# Reshaping a nanobody's interface with an ASCH domain

The surface this nanobody covers is a group of β-strands, edged by loops and a helix, on an ASCH domain-containing protein from the Terrabacteria group. All structures and binding effects here are computational predictions, with no experimental measurements behind them.

Target sequence: MFALNFYNELYGDALRKGRKSATIRLGDKSGKYQSGQLVWVTLGQRFGRRYKLFTAILDMVEVKPIRDLTPRDIQRENPEFRTKEEVITLLSRVYDRPISEDSLITIIYFSPVDEYGLDGI

Starting nanobody: QVQLVESGGGLVQAGGSLRLSCVVSGSIEDPNRMGWYRQAPGKQRELVAAITSQNNAIYVDSVKGRFTISKDNAKKTVYLQMNSLKPEDTADYFCNLVEFGGPRRSVWGQGTQVTVSS

Backbone model:
């Protein structure tokens, strides 16, 4: 099973509750991630064991510059974010390199498939 | 308000075919994903097939090569063509819609029974 890995333990609640339902990766990652892939969403630490949180489908995979991020893209990456500058700041820190609105990213939307969290409203 | 109505279930002999339809009434928000789940007596509901907003289909291993999911956006309908049916395909089949355009929302149909006799 292919995995979508997360390393920030603070994401756990947001991932489980669907408040974080997208992840932004630097560069064109459309060769690795495609819509329709089944993945394990995992969380763990560099020196610890990893856990499967749930199984998900990659619902949408889009490659675009940061300037084309929508407010929804930003909120779904991190529910505490409001601006593209927060995304730029995050990516600069994560990848240890300068990031601008022209930088190409891949945004990956995902949702659980194996869960009673899909039970209707 | 969105509602899903399944049809096309029934009794069929092993080796036979059925086509399930799921019609969506109301407004569908983009992006979204539609799919089919099934639940046999005493078992948990499981994914069978799904189709993403980018038109990519996914299938669980037990149905690959036998089942085909498709959709018609103009008719707001998703289909499950089930070929080479086996008794173990006997289940209640449920249509599912997941919308991502606003707060994430999951909607289910009431189900349609498929019974495959040997």
């Amino acid at each position: 099973m292919f995995a979508l890995n997360f390393y920030n333990e603070l994401y756990g609640d947001a991932l489980r509750k669907g408040r974080k339902s997208a992840t932004i990766r630097l560069g064109d990652k459309s060769g690795k991630y495609q819509s329709g892939q089944l993945v394990w969403v995992t969380l763990g630490q560099r020196f610890g064991r990893r856990y499967k949180l749930f199984t998900a489908i990659l619902d949408m995979v889009e490659v675009k510059p940061i300037r084309d991020l929508t407010p929804r893209d930003i909120q779904r990456e991190n529910p505490e974010f409001r601006t593209k500058e927060e995304v730029i700041t995050l990516l600069s820190r994560v990848y240890d390199r300068p990031i601008s609105e022209d930088s190409l990213i891949t945004i990956i939307y995902f949702s659980p498939v194996d869960e009673y969290g899909l039970d209707g409203i | 308000q969105v509602q899903l109505v399944e049809s096309g279930g029934g009794l069929v002999q092993a080796g036979g075919s059925l086509r399930l339809s799921c019609v969506v009434s109301g407004s569908i928000e983009d992006p979204n994903r539609m799919g089919w789940y099934r639940q046999a007596p005493g078992k948990q509901r499981e994914l069978v097939a799904a189709i993403t907003s980018q038109n990519n289909a996914i299938y669980v291993d037990s149905v690959k090569g036998r089942f085909t999911i498709s959709k018609d956006n103009a008719k707001k309908t998703v289909y499950l063509q089930m070929n080479s049916l086996k008794p173990e395909d006997t289940a209640d089949y449920f249509c599912n819609l997941v919308e991502f355009g606003g707060p994430r929302r999951s909607v289910w149909g009431q189900g349609t029974q498929v019974t495959v006799s040997s």

Residues are numbered sequentially along each chain, rather than by an antibody scheme. Every replacement is in the nanobody, and each variant is built from and compared with the template, the best design so far.

## CDR1, CDR2 and CDR3 over the strands

The first variant combines Arg33 to Leu in CDR1 with Phe100 to Asn in CDR3. Computed binding hardly moves, so the template stays. Leu33 still touches target Ile57 and Ser111, but gives up arginine's salt bridge to target Asp59 and hydrogen bonds to Ser111 and the Pro112 backbone. Asn100 trades the ring's contacts with target Asp59 and Ser111 for Ser21. The pose shifts, and a new salt bridge from nanobody Glu29 to target Arg72 may offset some losses.

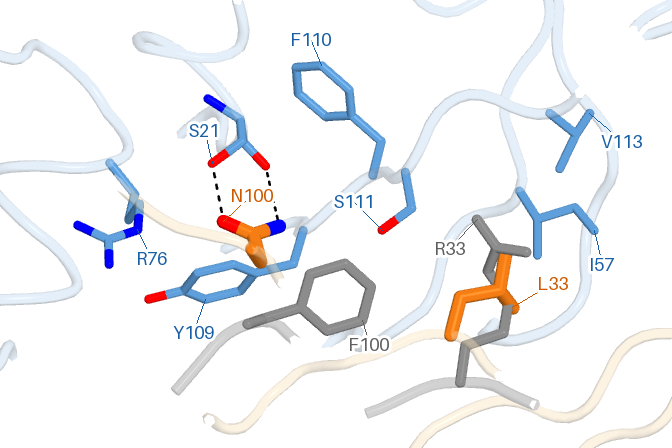
Arg33 to Leu and Phe100 to Asn near target Ser21, Ile57 and Ser111, with old side chains gray, new ones orange and target residues blue. Here and below, any dashes link polar atoms that lie close in one sampled model; the text goes by what most predictions agree on, which may be fewer bonds.

Gln54 to Lys, in CDR2, is expected to reduce affinity. The glutamine lies against target Ser35 and Met60, hydrogen-bonding to Ser35 and the Val61 backbone. Lysine finds no lasting partner, and nanobody Thr52 loses touch with target Asp59. A neutral amide, able to both donate and accept hydrogen bonds, seems to suit this spot better.

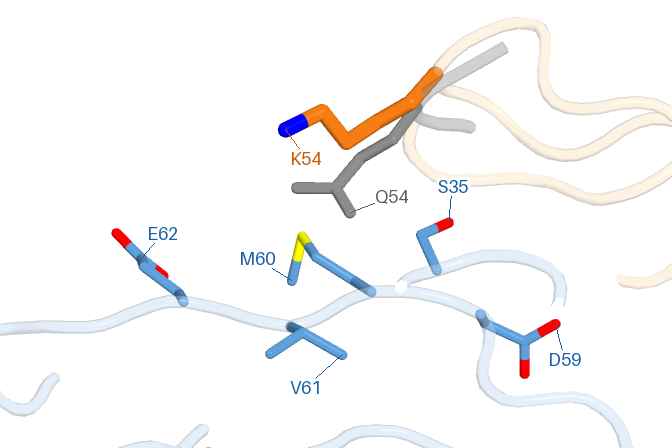
Gln54 to Lys beside target Ser35, Met60 and Val61.

With Arg33 to Tyr and, in CDR2, Ala50 to Gly, computed binding goes down. The nanobody adopts a different pose, where Tyr33 meets target Val113 in place of arginine's polar network, and Gly50 lacks alanine's faint contact with target Ile57. Either replacement could be responsible.

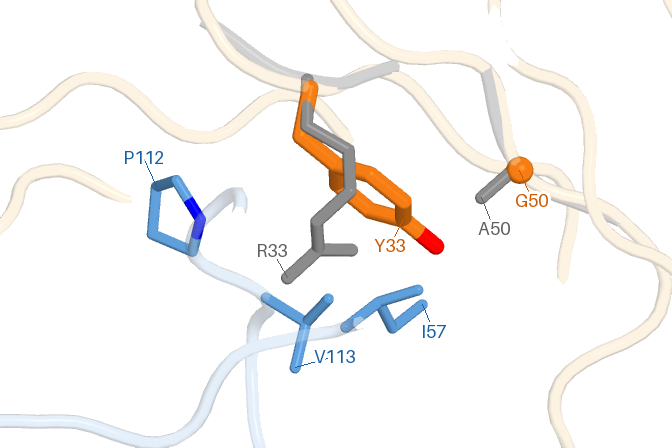
Arg33 to Tyr and Ala50 to Gly near target Ile57, Pro112 and Val113, with the old binder laid onto the new pose.

## CDR3 and the target's tail

Ser106 to Asn, in CDR3, is expected to enhance affinity, and this variant becomes the template. Serine touches target Leu118 and hydrogen-bonds to its backbone, whereas asparagine makes no persistent contact. The local contacts therefore do not explain the gain. A salt bridge appears between nanobody Asp30 and target Arg72, so the effect may be indirect.

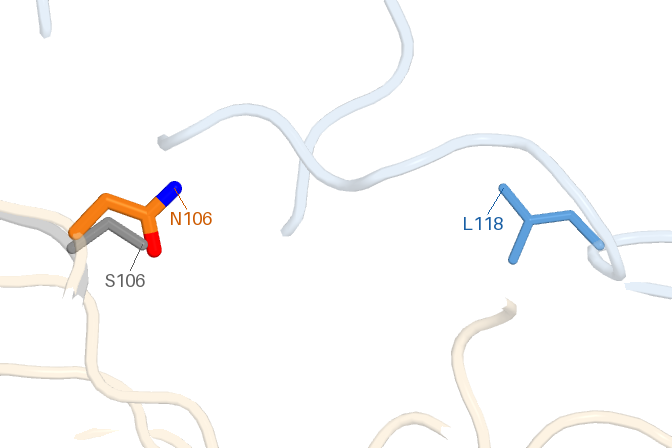
Ser106 to Asn beside target Leu118.

## The loops around target Ser35, Asp59 and Ser111

Together, Thr52 to Ser and Gln54 to Asn in CDR2 and Gly102 to Arg in CDR3 are expected to hurt badly. No reliable binding arrangement emerges. In the template, Thr52 hydrogen-bonds to target Ser35 and touches Asp59, while Gly102 grazes target Arg76. Shorter CDR2 side chains may fit less well, or the added arginine may repel Arg76; the combination cannot tell us which.

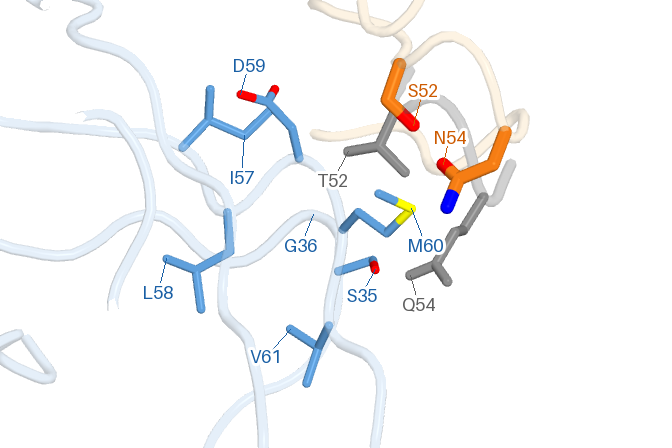
Thr52 to Ser and Gln54 to Asn near target Ser35, Asp59 and Val61.

Computed binding also goes down for Arg33 to Tyr, Thr52 to Asp and Phe100 to Leu. In a different pose, Tyr33 and Leu100 both meet target Ile57, while Asp52 moves to target Gln37 and Leu38, hydrogen-bonding to the latter's backbone. All three positions lose target Asp59. Removing a positive charge and adding a negative one beside that aspartate plausibly disfavors the original fit.

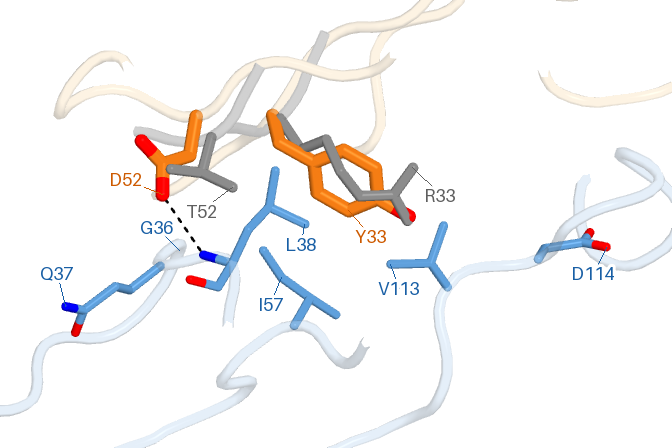
Arg33 to Tyr and Thr52 to Asp near target Gln37, Leu38 and Ile57, with the old binder laid onto the new pose.

Pairing Arg33 to Tyr with Phe100 to Ile is expected to reduce affinity sharply, and the nanobody's placement becomes uncertain. The pair removes both the salt bridge to target Asp59 and the ring resting against target Asp59 and Tyr109. Branched isoleucine may be a poor substitute for that flat surface, though its share of the loss is unknown.

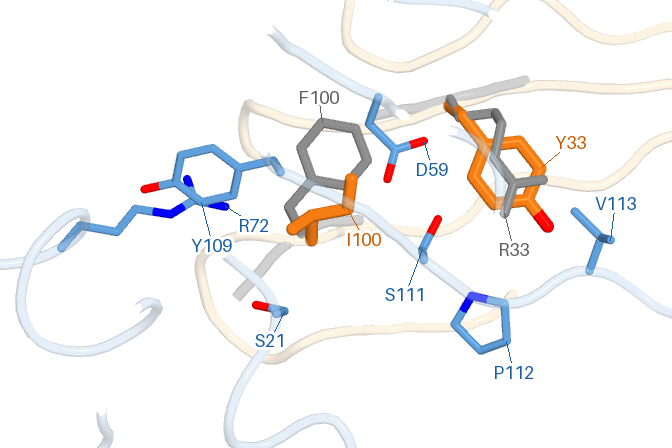
Arg33 to Tyr and Phe100 to Ile near target Asp59, Tyr109 and Ser111, with the variant laid onto the earlier design's pose.

The next variant joins Gln54 to Ala with two CDR3 replacements, Val98 to Thr and Arg104 to Asn. Computed binding falls steeply, leaving no trustworthy complex to inspect. Alanine cannot make glutamine's side-chain hydrogen bonds, threonine adds polarity where Val98 brushes target Ser111, and asparagine is shorter than the arginine lying along target Ser111 and Pro112. Any of these could contribute.

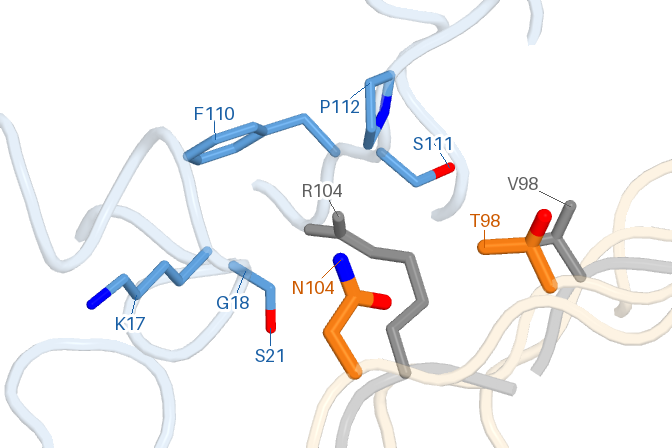
Val98 to Thr and Arg104 to Asn near target Ser21, Ser111 and Pro112.

Asn56 to Arg, in CDR2, is expected to leave affinity about the same, and is not carried forward. Arginine still touches target Ser35 but lacks asparagine's hydrogen bonds to that residue and its backbone. Those bonds appear dispensable, perhaps because water can satisfy the same groups.

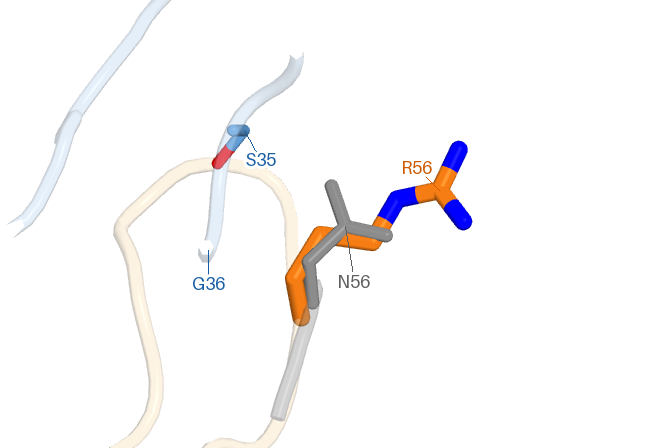
Asn56 to Arg beside target Ser35 and Gly36.

Phe100 to Trp makes little difference to computed binding, so the template keeps phenylalanine. The larger ring leaves target Asp59 and Tyr109 for target Arg16, Lys17, Gly18, Ser21, Ser111 and Pro112. Nanobody Asn32 gains a hydrogen bond to target Asp59, but the salt bridge from nanobody Asp30 and the contact between nanobody Ile58 and target Leu38 disappear. Gains and losses seem to cancel.

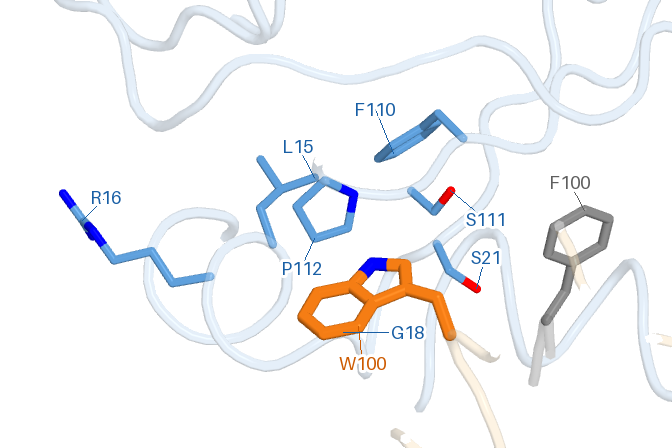
Phe100 to Trp near target Arg16, Gly18, Ser21 and Ser111.

Combining Thr52 to His, Val98 to Asn and Arg104 to His is expected to hurt severely. The modelled complex is too uncertain to show new contacts. Histidine may crowd Thr52's place between target Ser35 and Asp59, while the other replacements make position 98 polar and take away Arg104's reach along target Ser111 and Pro112.

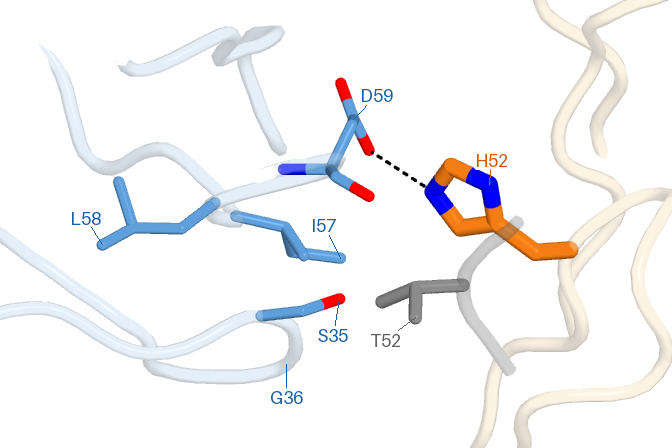
Thr52 to His near target Ser35, Ile57 and Asp59.

With Pro31 to Gln and Arg33 to Glu, both in CDR1, computed binding drops far below the template's, and no dependable pose is found. Glutamate would put a negative charge where arginine pairs with target Asp59, making repulsion a likely cause. Pro31 only skims target Arg72, but losing its rigidity could also alter the loop.

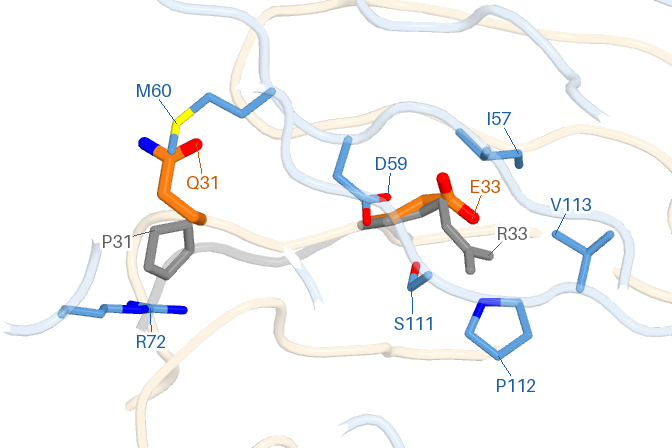
Pro31 to Gln and Arg33 to Glu near target Asp59, Arg72 and Ser111, with the variant laid onto the earlier design's pose.

A large loss of affinity is expected from Ser53 to Arg in CDR2, together with Gln54 to Tyr and Phe100 to Ser. Again the docking is unresolved. In the template, Ser53 and Gln54 hydrogen-bond to the backbone of target Asp59 and Val61, respectively. Bulkier residues may disrupt that close approach, while Ser100 removes the ring beside target Tyr109.

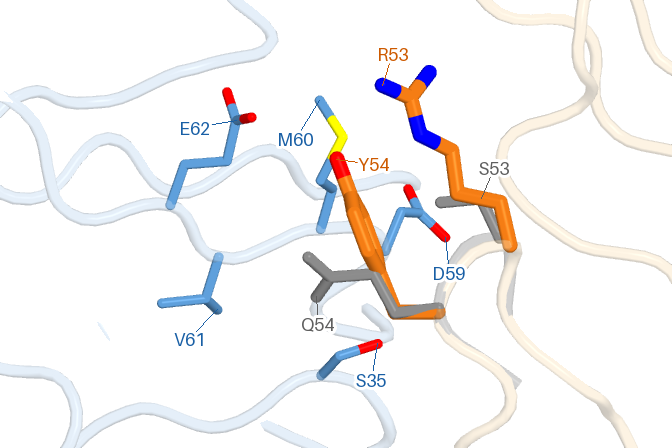
Ser53 to Arg and Gln54 to Tyr near target Ser35, Asp59 and Val61, with the variant laid onto the earlier design's pose.

Val98 to Asp, on its own, is expected to hurt greatly. Valine's light touch on target Ser111 disappears, as do the contact of nanobody Arg104 with target Pro112 and the salt bridge from nanobody Asp30. Nanobody Phe100 picks up target Ser111. Since the variants with Thr98 and Asn98 also fare poorly, this position may need a nonpolar side chain to support CDR3.

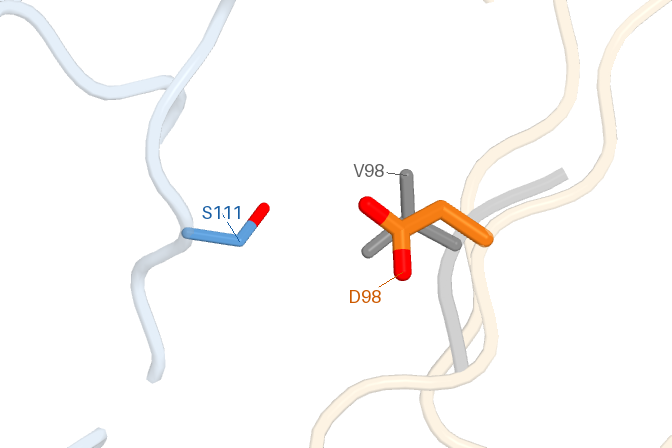
Val98 to Asp beside target Ser111.

For Asn32 to Ala in CDR1, Ile58 to Val in CDR2 and Phe100 to Trp, computed binding goes up, and all three enter the template. Neither residue at position 32 holds a stable contact, and Val58 keeps isoleucine's contacts with target Gly36, Leu38 and Ile57. This time tryptophan stays against target Asp59 and Tyr109, adds Met60, and hydrogen-bonds through its backbone to target Arg76. Nanobody Arg45 gains a salt bridge to target Glu115, although nanobody Arg104 comes near the like charge of target Arg76. Tryptophan alone made little difference, so its companions appear to matter, perhaps by changing how the ring sits.

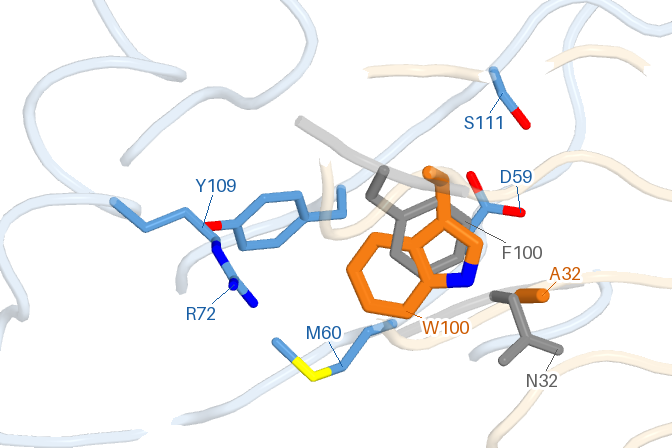
Asn32 to Ala and Phe100 to Trp near target Asp59, Met60 and Tyr109.

## CDR3 and the target loop at Gly18 and Arg19

Met34 to Glu in CDR1, with Gly102 to Val, is expected to help, and both are carried forward. Position 34 has no sustained target contact before or after. Val102 exchanges glycine's backbone hydrogen bond to target Arg76 for contact with target Arg19, whose long side chain offers some nonpolar surface. Nanobody Pro103 now meets target Gly18, and nanobody Ala32 and Ser53 engage target Asp59, while the Asp30 salt bridge is lost. The loops may be better seated, but neither replacement can be credited alone.

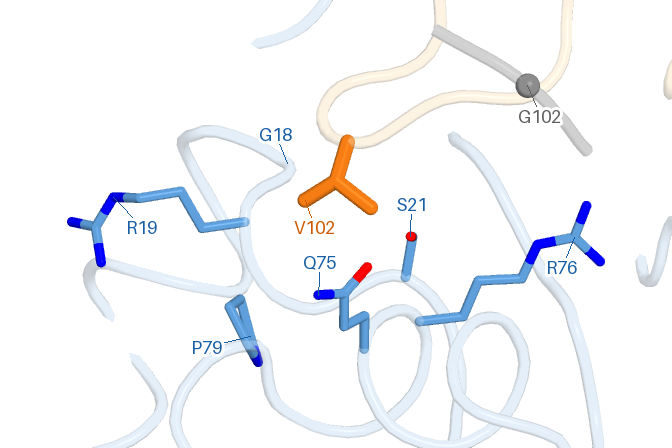
Gly102 to Val near target Gly18, Arg19 and Arg76, with the old binder laid onto the new pose.

Pro103 to Phe, in CDR3, is expected to reduce affinity, so proline stays. Phenylalanine leaves proline's place against target Gly18 and Tyr116 and meets target Arg19, which nanobody Val102 no longer touches. Nanobody Asn106 also loses its contact with target Glu115. Proline's compact, rigid ring probably holds the loop in a more useful shape.

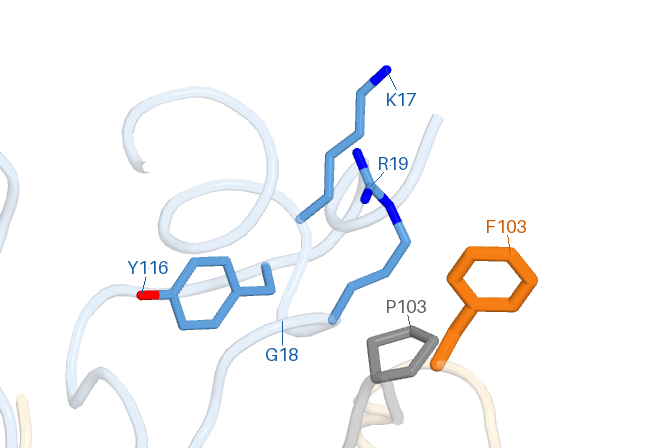
Pro103 to Phe near target Gly18, Arg19 and Tyr116.

## What the predictions favor on this surface

The best design carries Asn32 to Ala, Met34 to Glu, Ile58 to Val, Phe100 to Trp, Gly102 to Val and Ser106 to Asn. Its computed binding is far stronger than the starting nanobody's, and its interface is modelled with confidence.

Final nanobody: QVQLVESGGGLVQAGGSLRLSCVVSGSIEDPAREGWYRQAPGKQRELVAAITSQNNAVYVDSVKGRFTISKDNAKKTVYLQMNSLKPEDTADYFCNLVEWGVPRRNVWGQGTQVTVSS

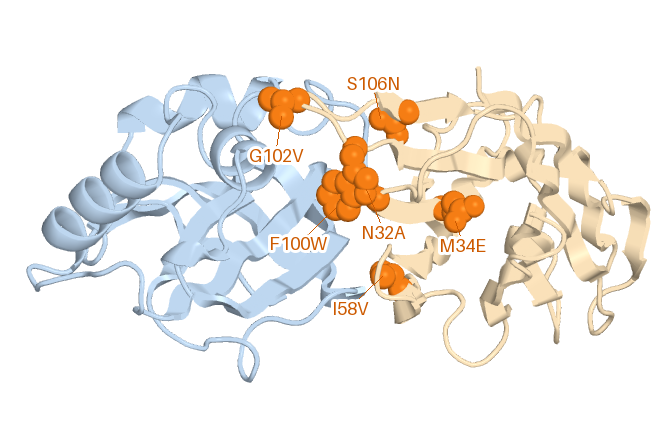
The whole final complex, with the target pale blue, the binder pale orange and side chains that differ from the start as orange spheres.

The predictions favor a binder organized around target Asp59. In the final model, nanobody Arg33 and Arg104 both form salt bridges to it, and nanobody Trp100 lies against it and target Met60 and Tyr109. Long, positive side chains and an aromatic ring seem to suit this center, although neither arginine is replaced in isolation and a shifted pose tolerates Leu33 with Asn100.

In CDR2, the favored residues are small, polar Thr52 and Ser53 and the amide of Gln54, which hydrogen-bond to target Ser35 and the backbone of target Asp59 and Val61. Position 56 looks more forgiving. Nonpolar contacts complete the interface: nanobody Val58 meets target Leu38 and Ile57, framework Tyr37 and Leu47 cover target Val113, and nanobody Val102 and Pro103 rest on target Arg19 and Gly18. Asn106 is favored over serine for reasons that remain unclear.

The clearest replacements to avoid are Gln54 to Lys, Val98 to Asp and Pro103 to Phe, each expected to hurt on its own. With less certainty, the predictions also argue against tyrosine at nanobody position 33, acidic residues facing target Asp59, and bulky residues at nanobody positions 52 to 54.